Q: The target is a fimbrial protein from Gammaproteobacteria: MIRLWLGLSLLAFSGALLAECELNSTQRSVDYLPVRPAERQQAGDKPVALPDKQFVLYVHCDKPQRIRLFFDSAYAQNGRFALGNHGEMNITAGQAVADDRDVMLVPVRSAGAPITAEAAKRSRIVLNQGIAFVQGEEIEASQLSVVLNVASMMESQAITDRVTYRGNLQIRVVTP

The starting minibinder is: MTDEEIRRLIEDLPEDPEIDLQEYDPATGELRVSVFQLPGVSDEELVAFFRDDPDGRRAFEALAR

A: Every structure and binding outcome discussed here is computed, not measured.

Q: The first trial is Q22I. What is its predicted consequence for binding?

A: Enhanced binding is predicted. Gln22, in the binder's first strand, hydrogen-bonds to the target's Ser25 and Gln27. The binder repositions, and Ile22 lies against target Lys53, Phe55 and Val150, pairing its backbone with Ser29. That largely greasy patch probably suits isoleucine better than a polar amide. This becomes the parent, the design that further substitutions build on.

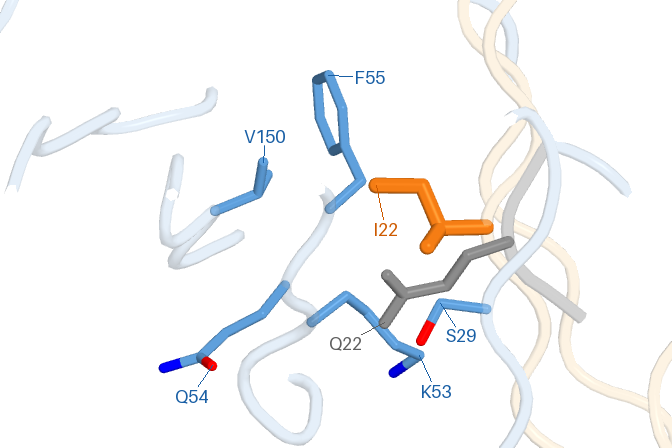
Q22I near target Ser29, Lys53, Phe55 and Val150, with the old side chain gray, the new one orange and target residues blue. Here and below, any dashes link polar atoms that lie close in one sampled model; the text follows the consensus of the predictions, so the two can differ.

Q: Quick check on V41M: gain, loss, or wash?

A: A predicted gain. Neither valine nor methionine at this binder loop position holds a steady contact with the target. Binder Gln37 gains a backbone hydrogen bond to target Asp161, so the benefit may be indirect. Met41 is carried forward.

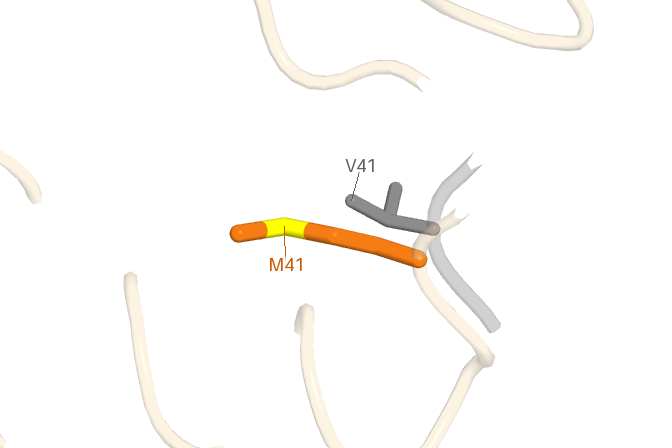
V41M, with no target residue close enough to draw.

Q: How does E30R change affinity?

A: It is expected to lower it. Glu30, in the binder's second strand, forms a salt bridge with target Arg166. In a shifted arrangement, Arg30 pairs with target Asp72 but also sits against Arg172, a like charge, and binder Asp16 loses its backbone bond to target Val35. Repulsion and poorer pairing may outweigh the new bridge. Glu30 stays.

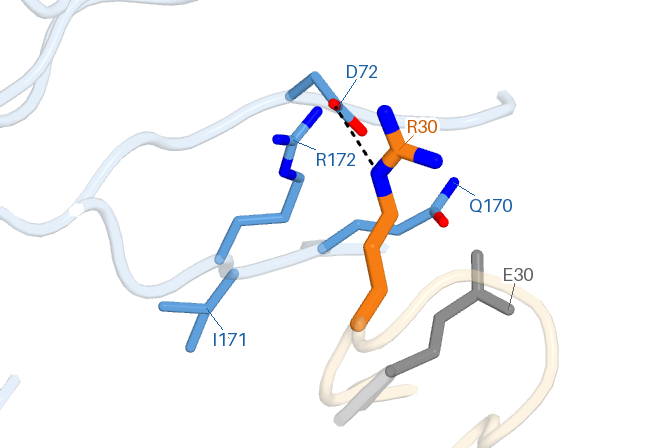
E30R with target Asp72, Gln170, Ile171 and Arg172.

Q: What does L13F mean for binding?

A: Reduced binding is predicted. Both side chains at this binder loop position rest on target Tyr32, so the ring finds no new partner. Meanwhile binder Glu18 and Asp20 lose contact with target Val35 and Pro51, respectively, suggesting that the bulk unsettles the neighbouring strand. Leu13 remains.

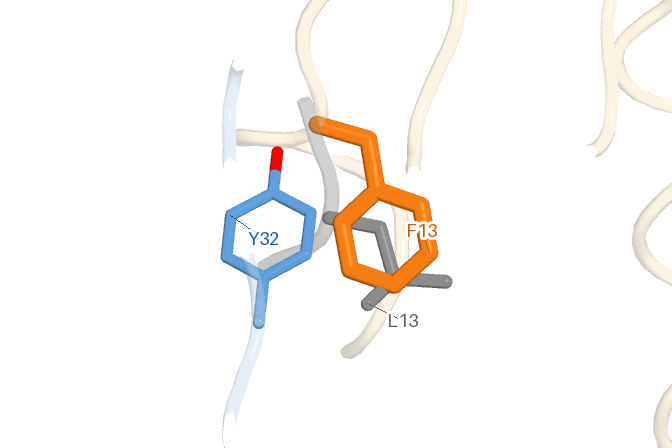
L13F beside target Tyr32.

Q: Is S34T a gain, a loss, or a wash?

A: A loss, as modelled. Ser34, in the binder's second strand, hydrogen-bonds to target Thr164. Threonine only grazes Thr164, Tyr165 and Arg166, and binder Ile22 loses target Val150. The added methyl may keep the hydroxyl from its bonding position. The parent keeps serine.

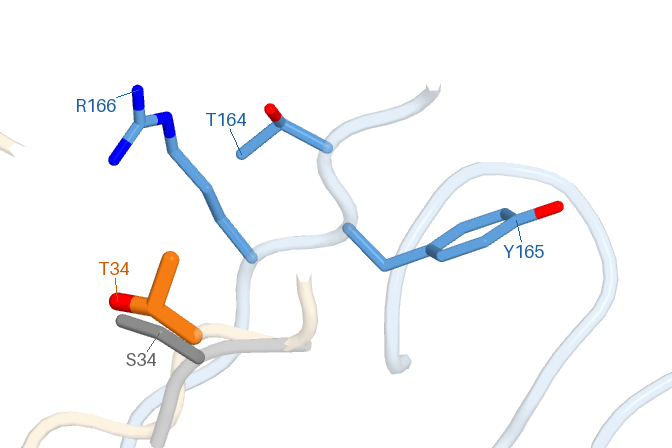
S34T with target Thr164, Tyr165 and Arg166.

Q: How does L31K affect affinity?

A: It is predicted to lower it sharply. Leu31, in the second strand, nestles against target Phe55 and Met89 and pairs its backbone with Gly167. With lysine, no reliable bound arrangement emerges. Burying a charge among those hydrophobic side chains is probably too costly, and Leu31 stays.

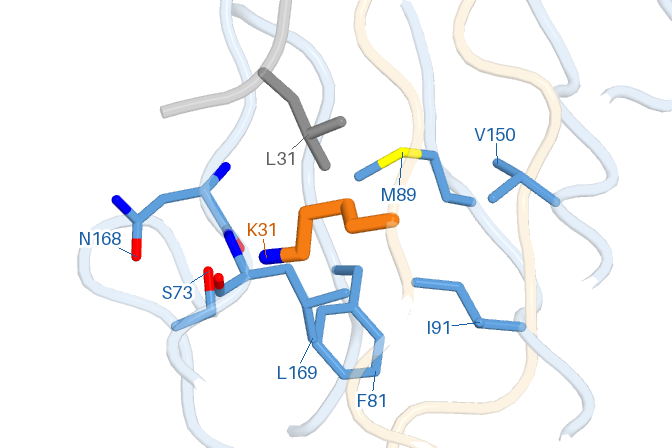
L31K overlaid on the parent's pose, with target Phe81, Met89, Ile91, Val150 and Leu169 among the residues drawn.

Q: Summarise the consequence of E15K/E18L/D20Y/R32N.

A: Enhanced binding is predicted. In the binder's first strand, Leu18 gives up glutamate's salt bridge with target Arg40, retains the contacts with Leu33 and Val35, and adds Leu50. Tyr20 keeps aspartate's contact with target Pro51, adds Leu50 and Lys53, and hydrogen-bonds to Ser152. Both preserve their backbone pairing.

Binder position 15, in a loop, only brushes the target before and after, while Asn32 in the second strand loses arginine's contact with target Thr164. The binder also resettles, with its Leu31 now paired to target Leu169. Fuller coverage of a nonpolar surface is a plausible explanation, but no single substitution can take the credit. All four enter the parent.

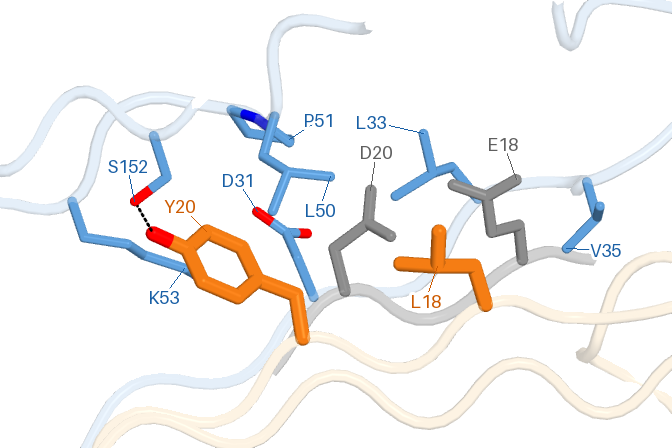
E18L and D20Y with target Asp31, Leu33, Val35, Leu50, Pro51, Lys53 and Ser152.

Q: Gain, loss, or wash for L31W?

A: A computed loss. Binder Leu31 now fits against target Phe55, Leu169 and Ile171. Tryptophan reaches Met89 and Val150, but leaves Ile171, and its backbone partner slips from Leu169 to Gly167. Binder Leu18 and Tyr20 lose contacts too. Taken with lysine, this suggests a site suited to a hydrophobic side chain of moderate size. Leucine is retained.

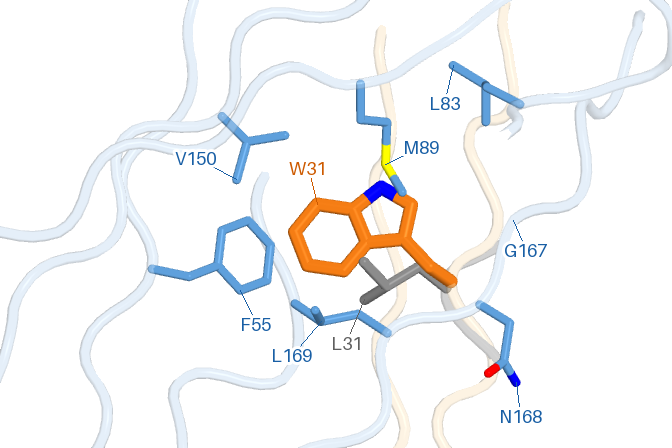
L31W with target Phe55, Leu83, Met89, Val150, Gly167 and Leu169.

Q: What does I19H do to affinity?

A: It is expected to lower it greatly. Ile19, in the binder's first strand, only skims target Val30, Asp31 and Tyr32, yet the histidine variant has no dependable bound position. Such light contacts do not explain so large an effect; isoleucine may be supporting the binder's own structure. Ile19 stays.

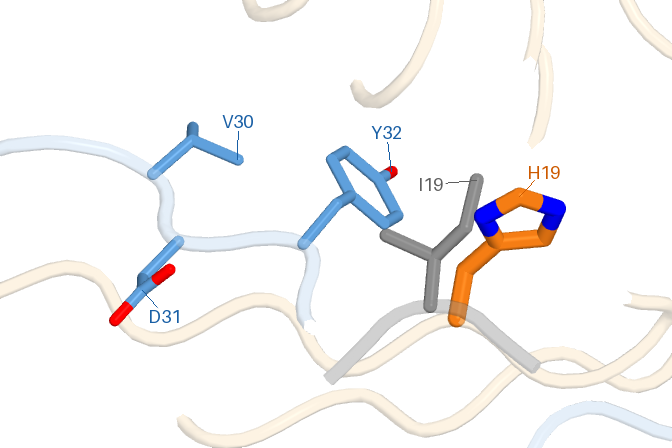
I19H near target Val30, Asp31 and Tyr32.

Q: What is the binding consequence of I19Y?

A: Greatly reduced binding is predicted. Tyrosine makes firmer contact with target Tyr32 than isoleucine does, but binder Asp12 loses its hydrogen bond to that residue, and binder Asp16 and Leu18 lose their hold on target Val35. The local contact seems to come at the expense of its neighbours. The parent is unchanged.

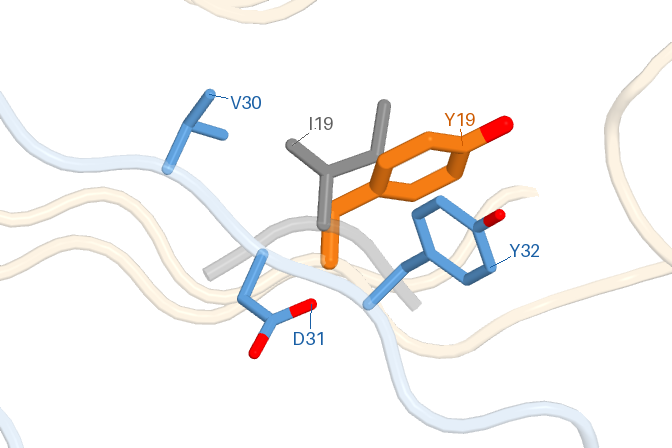
I19Y near target Val30, Asp31 and Tyr32.

Q: Quick check on P14M: gain, loss, or wash?

A: A predicted loss. Pro14, in the loop before the binder's first strand, lies across target Tyr32, Leu33 and Pro34. Methionine keeps only Pro34, and binder Leu18 loses target Leu50. Proline's compact ring probably both fits this surface and steadies the loop, so it remains.

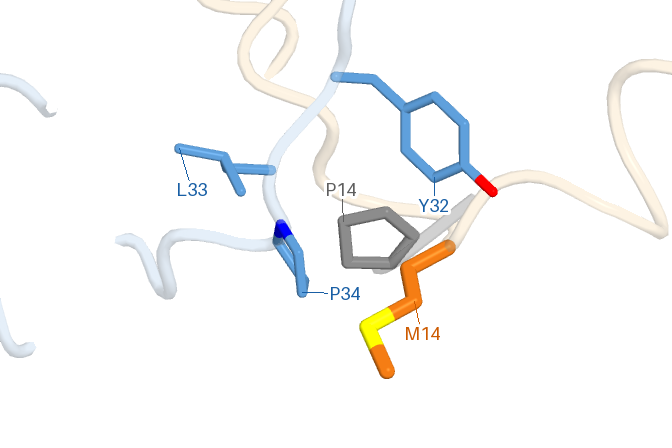
P14M with target Tyr32, Leu33 and Pro34.

Q: How does P14L change affinity?

A: It probably lowers it, going by the predictions. Leucine touches target Pro34 and makes a backbone hydrogen bond to Tyr32, but lacks proline's broader fit. Binder Asp12 and Asp16 lose their bonds to target Tyr32 and Val35, respectively. As with methionine, hydrophobicity alone appears not to replace the ring. Pro14 stays.

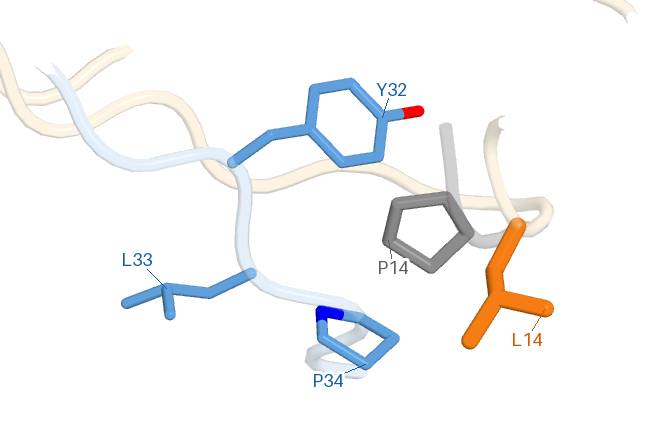
P14L with target Tyr32, Leu33 and Pro34.

Q: Summarise the effect of F49Q on binding.

A: Much weaker binding is predicted. Phe49, in the binder's second helix, rests against target Arg162, whereas glutamine has no lasting target contact. The binder moves, and its Asp12, Leu13 and Pro14 all lose target Tyr32. Such distant losses suggest that the aromatic ring also helps hold the binder in shape. Phe49 is kept.

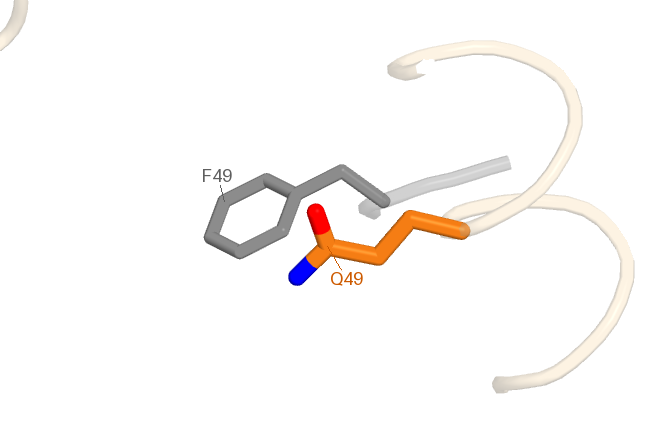
F49Q, with no target residue near enough to be shown.

Q: Is I19L a gain, a loss, or a wash?

A: A large predicted loss. Leucine presses on target Tyr32 where isoleucine only brushes it, but binder Asp12 loses its bond there, and binder Leu38 and Phe49 lose target Arg162. Histidine, tyrosine and leucine all lack isoleucine's branching at the beta carbon, which favours strands, so that shape may be what matters. Ile19 remains.

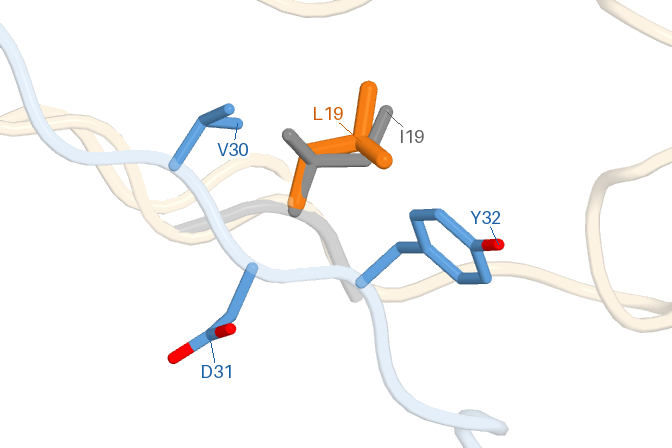
I19L near target Val30, Asp31 and Tyr32.

Q: How does D16E alter affinity?

A: It is expected to lower it. Glutamate at this binder loop position keeps aspartate's backbone bond to target Val35 and adds a salt bridge with Arg40, while binder Gln37 loses side-chain contact with target Val163. These changes do not clearly explain the decline, though an exposed salt bridge often contributes little. Asp16 stays.

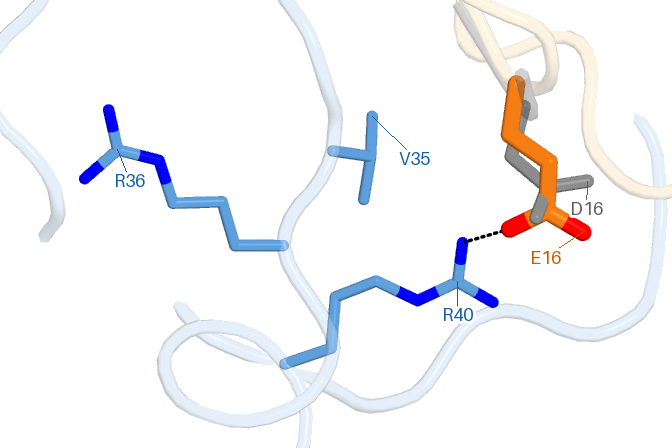
D16E with target Val35, Arg36 and Arg40.

Q: What is the binding consequence of D12G/P14Q/Y20F/V33D?

A: Greatly reduced binding is predicted, with no trustworthy complex. In the parent, Asp12 in the first helix bonds to target Tyr32, Pro14 covers the Tyr32 to Pro34 stretch, Tyr20 bonds to target Ser152, and Val33 in the second strand sits against target Leu83 and Met89. The substitutions loosen the helix end, remove the proline ring and the tyrosine hydroxyl, and bring a charge to a greasy site. Asp33 is a plausible culprit, but the effects cannot be separated. None is kept.

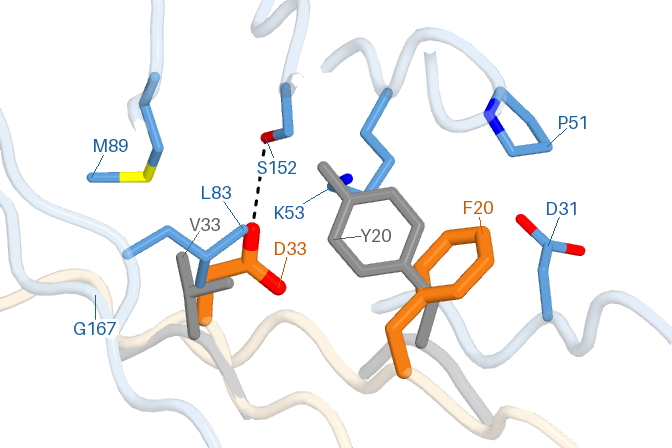
Y20F and V33D with target Asp31, Pro51, Lys53, Leu83, Met89, Ser152 and Gly167.

Q: Which design is best overall?

A: The one combining Q22I, V41M and E15K/E18L/D20Y/R32N. It is predicted to bind far better than the starting design, with a confidently modelled interface. Its sequence is: MTDEEIRRLIEDLPKDPLIYLIEYDPATGELNVSVFQLPGMSDEELVAFFRDDPDGRRAFEALAR

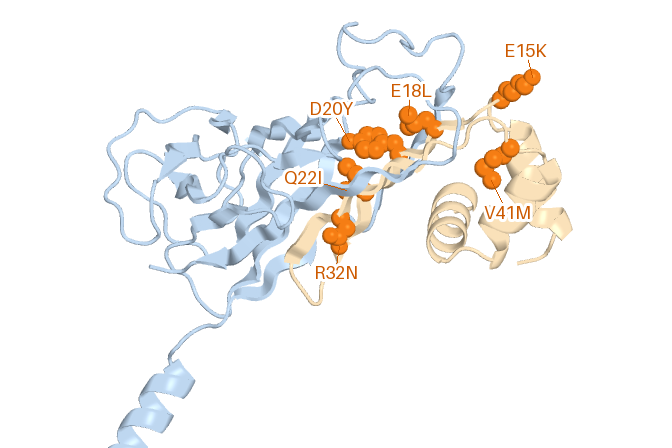
The final complex, with the target pale blue, the binder pale orange and side chains that differ from the start as orange spheres.

Q: What does this target want from a binder?

A: The predictions favour two strands that pair with the target's backbone, one along Gln27 to Leu33 and the other along Val163 to Ile171, with hydrophobic side chains covering the surface between them. On the binder's first strand, that means isoleucine at 22 against target Phe55 and Val150. Leu18 and Tyr20 near target Leu50 are favoured as part of a group. On the second, Leu31 suits target Phe55, Leu169 and Ile171, while binder Val33 and Val35 meet target Leu83.

Around that core, the predictions favour binder Leu13 and Pro14 at target Tyr32, Phe49 at target Arg162, a small hydroxyl at 34 and an acid over arginine at 30. Binder Asp53 and Asp55 complement target Arg162 and Arg166, though neither is varied here. Ile19 and Met41 are preferred despite little direct contact.

The predictions argue against charge in the hydrophobic core, extra bulk at binder positions 13 and 31, and replacing Pro14, Ile19 or Phe49. They also discourage chasing a new salt bridge or side-chain contact that disturbs the backbone pairing around it.